Student: The target is a DNA-binding helix-turn-helix protein, or possibly one domain of it. Where does our 80-residue minibinder meet it?

Target sequence: MKKEEKDYKTRRGWTLEEIATLSELKANGVRIVEIAERLNRNNSSIFKKIGNMGADLYDSDTWKNYASQGSPWKKTELRLVKEIMKNGGFKEAALRVPHSPGSIQTKLFRMGKDFFDESTWDKYAID

Starting binder: MSYLERLEKLLKRLKKAMKRAKKAGVELPPQYNFLKGALEYKIEELKANPALSDAEEEQKLAQRIIDFVEEYIAKIEAQA

A model of the two together, with the target as the first chain:
Amino acid sequence: MKKEEKDYKTRRGWTLEEIATLSELKANGVRIVEIAERLNRNNSSIFKKIGNMGADLYDSDTWKNYASQGSPWKKTELRLVKEIMKNGGFKEAALRVPHSPGSIQTKLFRMGKDFFDESTWDKYAID
Amino acid sequence: MSYLERLEKLLKRLKKAMKRAKKAGVELPPQYNFLKGALEYKIEELKANPALSDAEEEQKLAQRIIDFVEEYIAKIEAQA
């Protein structure tokens, strides 16, 4: 049966660096499949971004309008948060990852039980 | 009852349940320290910025916290 639940690769926002990479690769004629591999995204995400940006993809002054703020979550960051939080160190966790204490709290409670089950983490973070 | 008041009462329940389990010799897994620390942080955040209680996204998060912590309190109570 086909899985219909979107994973983090599909849902995560785009950084300025990723947009710059997309623009360069697209301009050099790199195929969508290869762009998707290099950016660790699925093909539909690449097609959507190109379509949404249109001509702005080639105008770097506009790129801030298409980038999300904040870093994507990495599984290594989730592991570090899990280790630090064994003793309730929310503020210490924020010092060790590029996420604020509020962002960590929001992520933790949106993950719920899945935070304690690494086999689920493809839904919440990239490698 | 406001979400801040609900979260404060929930923290008292969690602390009481954890203290009772420790006195009974039950070793609690680290998830309980996670929940206590996360709950304490949310309470202080709402105290420092009360307008957050009016935001729909914050109310949804508060309800998720309540539901999740209540589940973990029940797990302590089941470990007789």

Tutor: At a mostly helical site, where the target's Met85, Phe90, Leu108, Phe109, Phe115 and Phe116 offer a hydrophobic surface, alongside polar Gln105 and positively charged Lys86, Lys91, Arg110 and Lys113. The binder meets it with helices 2 and 4. All structures and outcomes here are predictions, unsupported by experiment. Each mutant is built on, and compared with, the baseline: the best design so far.

Student: Binder Gln31, in helix 2, rests against target Phe116. What does p.Gln31Val do to binding?

Tutor: Predicted binding is essentially unaltered, so the baseline stays. The mutant cannot be placed reliably on the target, leaving valine's contacts uncertain.

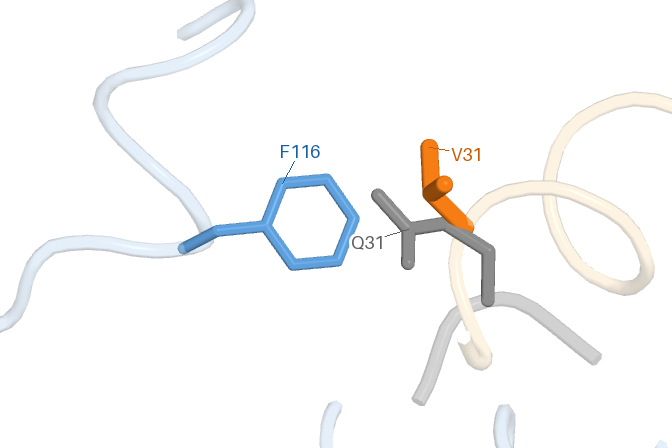
The p.Gln31Val change beside target Phe116, with the old side chain gray, the new one orange and target residues blue. Dashes in these pictures mark polar contacts in a single prediction; the text counts only contacts that most of the models share.

Student: In helix 4, Phe68 touches target Phe109, Gly112 and Lys113, while Val69 has no consistent contact. Is p.Phe68Met with p.Val69Thr better, worse or equivalent?

Tutor: A better predicted binder, and the new baseline. Met68 keeps only Phe109, and Thr69 has no regular partner. Elsewhere, binder Asn33 reaches target Lys86, and binder Phe34 and Leu61 reach Phe109. Flexible methionine may let the helices settle more closely, though neither change is tested separately.

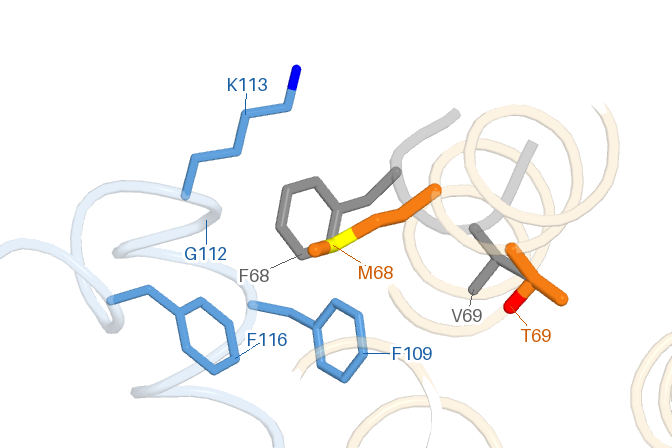
The p.Phe68Met and p.Val69Thr changes, with target Phe109, Gly112, Lys113 and Phe116.

Student: Tyr41, in helix 2, lies against target Phe90, Lys91, Pro101 and Gly102. Is p.Tyr41Ser stronger, weaker or no different?

Tutor: Much weaker in the prediction, so it is dropped. No dependable bound arrangement emerges. Serine is probably too small to cover the surface that the aromatic ring spans.

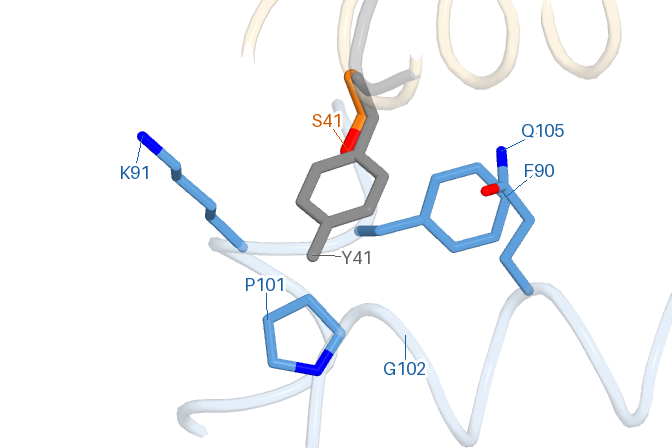
The p.Tyr41Ser mutant laid onto the earlier pose, near target Phe90, Lys91, Pro101 and Gly102.

Student: Binder Pro30 now has no stable contact, Asn33 touches target Lys86 and hydrogen-bonds to its backbone, and Arg64 grazes target Phe109. How do p.Pro30Phe, p.Asn33Asp and p.Arg64Phe together affect binding?

Tutor: Modelled binding suffers badly, and the baseline stands. The pose is uncertain. Aspartate cannot donate a side-chain hydrogen bond as asparagine does, which may matter, but either new ring could also be responsible.

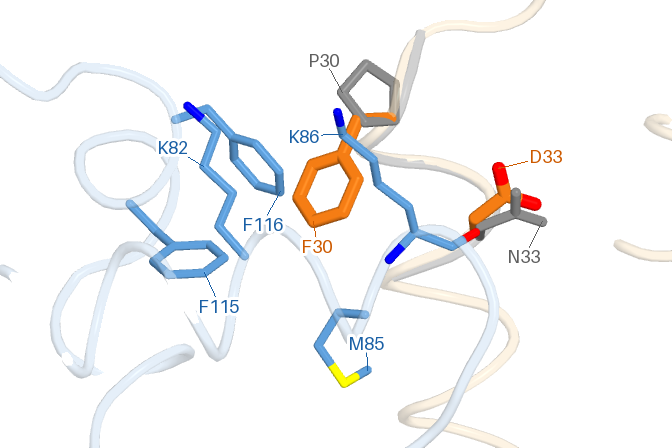
The p.Pro30Phe and p.Asn33Asp changes laid onto the earlier pose, near target Met85, Lys86 and Phe116.

Student: How would you rate p.Gln31Val with p.Ala51Ser and p.Ala62Val? Gln31 still meets target Phe116, while the alanines, in helices 3 and 4, have no lasting contacts.

Tutor: Better, as computed, and all three carry forward. Val31 sits against Phe116, while Ser51 and Val62 gain no regular partners. Binder Lys42 adds a hydrogen bond to target Gln105, and Met68 regains target Gly112. Valine suits an aromatic neighbour, but it gives no gain alone in the starting design, so its surroundings probably matter.

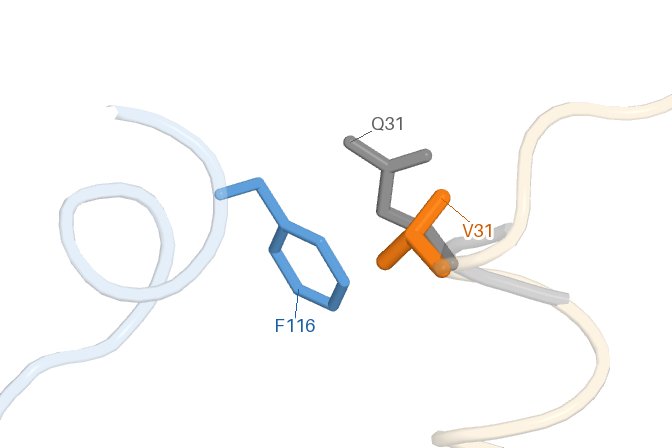
The p.Gln31Val change next to target Phe116.

Student: Gly37, in helix 2, only brushes target Gly88 and Phe90. Where does p.Gly37Ala fall: stronger, weaker or unchanged?

Tutor: Far stronger by prediction, and it becomes the baseline. Ala37 presses on Phe90. Binder Asn33 gains contact with target Asn87 and hydrogen bonds to the backbones of Met85 and Gly88, although binder Phe34 leaves Met85. The methyl group probably fills a small gap, and alanine also tends to steady a helix.

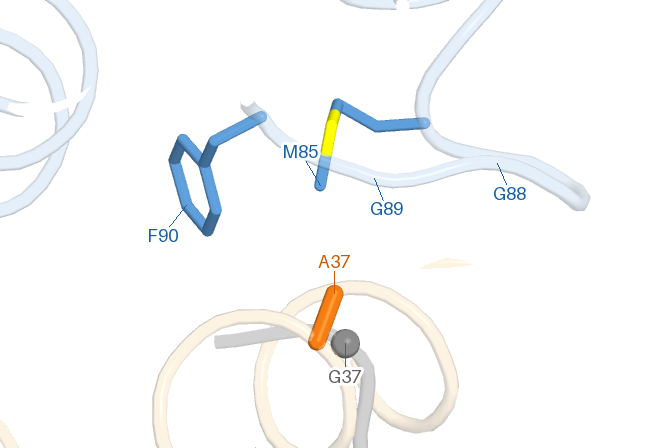
The p.Gly37Ala change, with target Met85, Gly88, Gly89 and Phe90.

Student: Binder Phe34 nestles among target Phe90, Leu108, Phe109, Phe115 and Phe116. Binder Val31 touches Phe116, and Arg64 touches Phe109 near the target's similarly charged Arg110. What is the effect of p.Val31Met, p.Phe34Ile and p.Arg64Phe?

Tutor: Very unfavourable for predicted binding, so none is kept. Met31 and Phe64 retain their aromatic partners, but Ile34 trades Phe90 for Met85. Binder Pro30 and Ala38 add contacts, while Asn33, Leu61 and Met68 each lose one. Isoleucine may fill the pocket less well than a ring, though the blame could be shared.

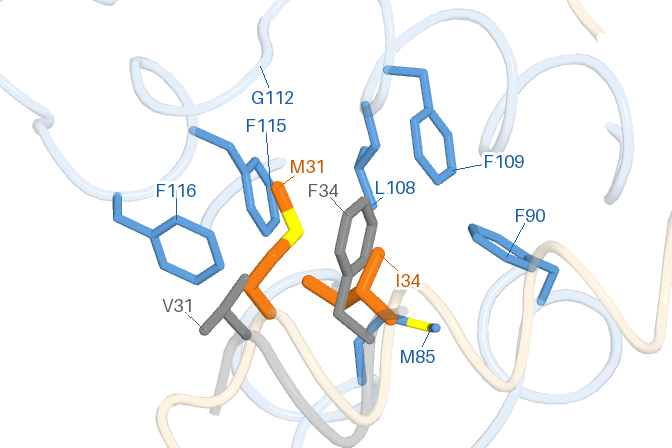
The p.Phe34Ile and p.Val31Met changes, with target Met85, Phe90, Phe109 and Phe116.

Student: With Phe34 in that pocket and binder Leu61 against target Thr106 and Phe109, how does p.Phe34Tyr with p.Leu61Tyr compare?

Tutor: A much worse binder in the model, and it is discarded. Its placement is unreliable. Burying a hydroxyl at 34 could be costly, or the larger residue at 61 could crowd the interface.

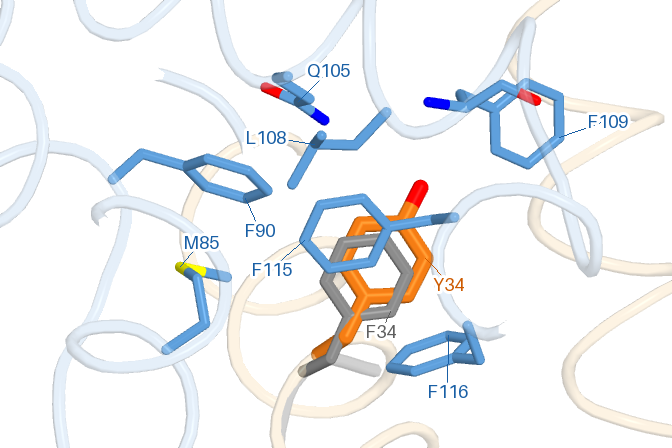
The p.Phe34Tyr change among target Phe90, Leu108, Phe109, Phe115 and Phe116.

Student: Ile65, in helix 4, leans on target Phe109. Does p.Ile65Trp count as stronger, weaker or the same?

Tutor: Far weaker, as predicted binding goes, so isoleucine stays. No convincing pose appears. Tryptophan may be too bulky where several binder side chains already surround Phe109.

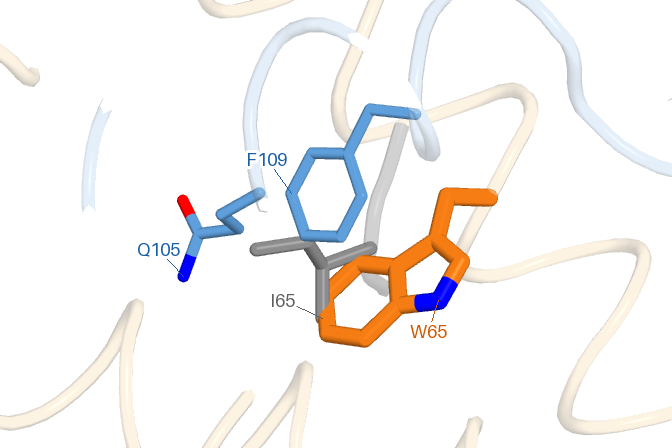
The p.Ile65Trp change beside target Gln105 and Phe109.

Student: Further along helix 4, Tyr72 lies against target Lys113. How would you characterise p.Tyr72Asp?

Tutor: Binding is expected to suffer greatly, so tyrosine remains. The new contacts cannot be trusted. Although aspartate could attract lysine, it probably cannot replace a broad ring lying along that side chain.

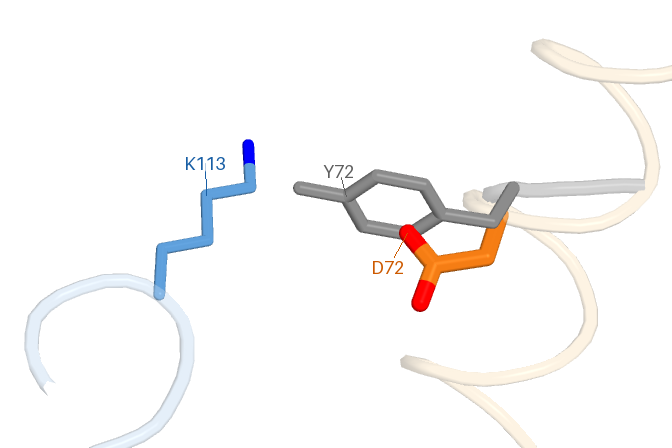
The p.Tyr72Asp mutant laid onto the earlier pose, beside target Lys113.

Student: Binder Leu35 contacts target Phe109, and Tyr72 still meets Lys113. Is p.Leu35Glu with p.Tyr72Phe better, worse or equivalent?

Tutor: Far worse by computation, and both are set aside. There is no clear binding pose. A charge against Phe109 seems the likelier problem, since position 72 keeps its ring, but the missing hydroxyl could matter too.

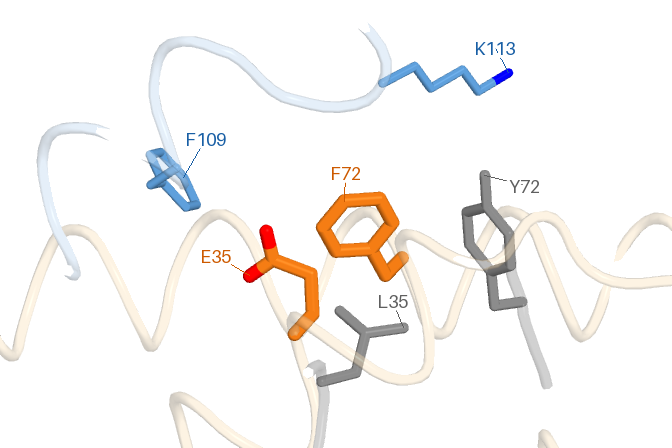
The p.Leu35Glu and p.Tyr72Phe changes, with target Phe109 and Lys113.

Student: Binder Ala38 touches target Phe90 and Phe109, and its backbone hydrogen-bonds to Gln105. Phe34 occupies its pocket, and Arg64 meets Phe109. How would you class p.Phe34Gln, p.Ala38Val and p.Arg64Met together?

Tutor: As a far weaker predicted binder, so the baseline holds. Its position on the target is unresolved. Polar glutamine may suit the pocket poorly, and branched valine may not fit at 38, but the effects cannot be separated.

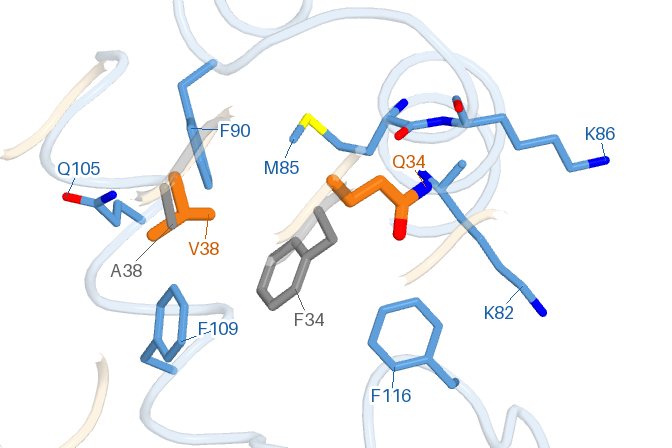
The p.Phe34Gln and p.Ala38Val changes laid onto the earlier pose, near target Phe90, Gln105 and Phe109.

Student: Binder Val31 meets target Phe116, Tyr41 now meets target Lys91 and Pro101, and Met68 meets target Phe109, Gly112 and Lys113. What follows from p.Val31Trp, p.Tyr41Asn and p.Met68Ile?

Tutor: Predicted binding falls sharply, and none carries forward. No reliable contacts emerge. Losing the ring at 41 is a plausible cause, given the serine mutant, though the other changes may contribute.

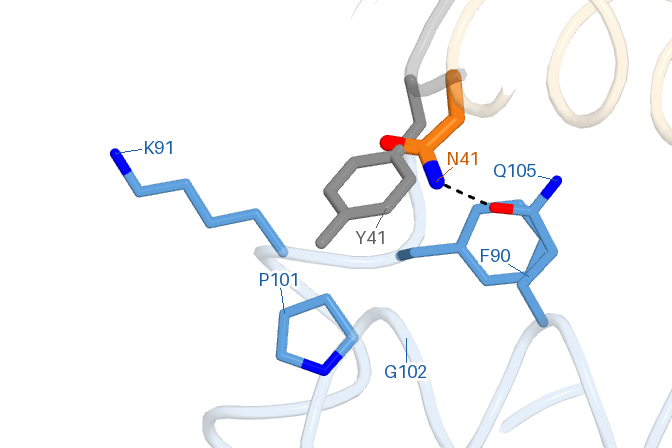
The p.Tyr41Asn change, with target Phe90, Lys91, Pro101 and Gly102.

Student: How do you evaluate p.Phe34Trp alone, where phenylalanine contacts target Phe90, Leu108, Phe109, Phe115 and Phe116?

Tutor: A much worse modelled binder, so Phe34 stays. Trp34 gains target Met85 but loses Phe90 and Phe115, and binder Asn33 stops resting on Lys86. The pocket seems to select for shape as well as hydrophobicity.

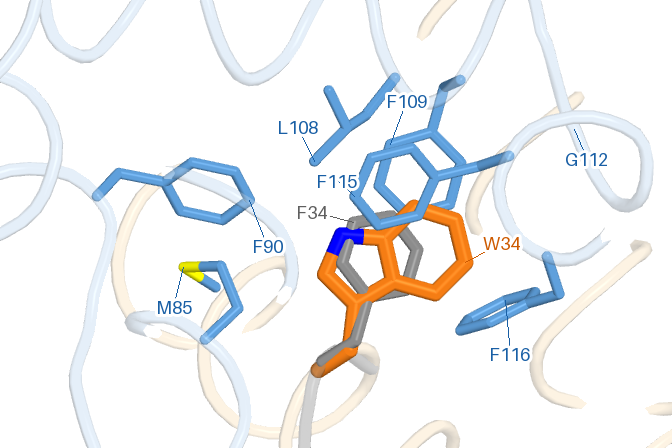
The p.Phe34Trp change among target Met85, Phe90, Leu108, Phe109, Phe115 and Phe116.

Student: Val26, in a binder loop, has no persistent contact. Ala38 meets target Phe90, Gln105 and Phe109, and Arg64 lies on Phe109 near Arg110. Do p.Val26Ile, p.Ala38Gly and p.Arg64Ile make it stronger, weaker or no different?

Tutor: Stronger in the prediction, giving a new baseline. Gly38 keeps only the backbone hydrogen bond to Gln105, Ile64 keeps Phe109, and Ile26 has no regular partner. Binder Leu61 loses Phe109, but Glu57 gains a salt bridge to target Arg110. Removing a positive charge near Arg110 may help, yet the mutants carrying Phe64 or Met64 remove it too and fare badly, so their shapes or accompanying changes presumably matter.

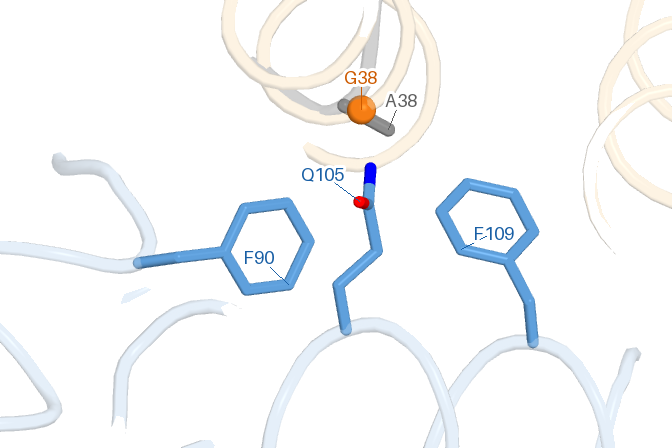
The p.Ala38Gly change, with target Phe90, Gln105 and Phe109.

Student: Glu57, in helix 4, forms that salt bridge with target Arg110. What effect does p.Glu57Leu have?

Tutor: A neutral one: computed binding is about the same, and the baseline keeps glutamate. Leu57 makes no consistent contact, suggesting that the bridge adds little, as is common for charge pairs exposed to water.

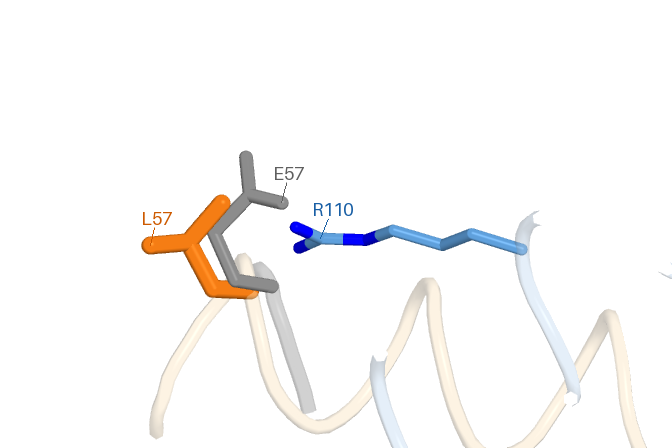
The p.Glu57Leu change beside target Arg110.

Student: Lys42, in helix 2, now only skims target Gln105. Is p.Lys42His better, worse or equivalent?

Tutor: Far worse by prediction, so lysine stays. His42 hydrogen-bonds to Gln105, which binder Tyr41 also reaches, but Phe34 loses target Phe115 and Met68 loses target Phe109. The new bond may come at the expense of hydrophobic packing, though the contacts do not fully explain so large a drop.

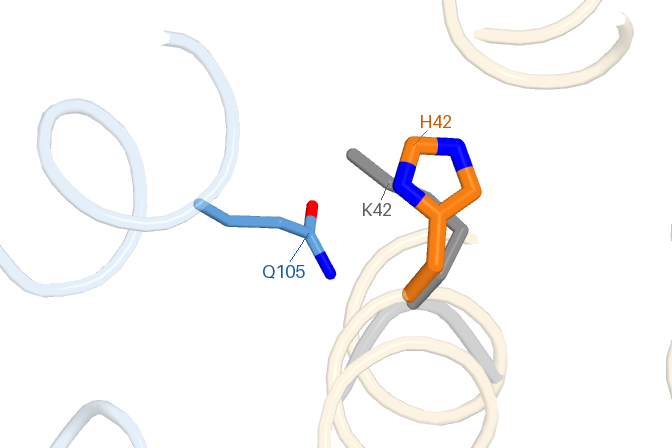
The p.Lys42His change beside target Gln105.

Student: Which design is best overall?

Tutor: The one carrying p.Val26Ile, p.Gln31Val, p.Gly37Ala, p.Ala38Gly, p.Ala51Ser, p.Ala62Val, p.Arg64Ile, p.Phe68Met and p.Val69Thr. It is predicted to bind far better than the start, with a confidently modelled interface.

Its sequence: MSYLERLEKLLKRLKKAMKRAKKAGIELPPVYNFLKAGLEYKIEELKANPSLSDAEEEQKLVQIIIDMTEEYIAKIEAQA

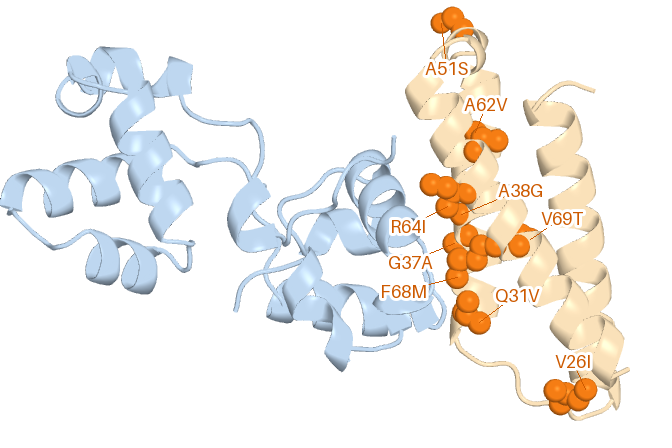
The whole final complex, with the target pale blue, the binder pale orange and side chains that differ from the start as orange spheres.

Student: So what does this target want from a binder?

Tutor: The predictions favour closely fitted hydrophobic packing. On binder helix 2, that means phenylalanine in the pocket at 34, alanine at 37 against target Phe90, and tyrosine at 41. The best design also has a tiny residue at 38, Asn33 bonding to the target's backbone, and Val31 on target Phe116. Binder Leu35, Ile64, Ile65 and Met68 surround target Phe109 with nonpolar, nonaromatic side chains, while Tyr72 lies along target Lys113. The salt bridge from Glu57 appears dispensable.

The single changes argue against tryptophan at 34 or 65, serine at 41, histidine at 42 and aspartate at 72. Less certainly, the combined changes warn against acidic residues at 33 or 35 and other replacements for Phe34.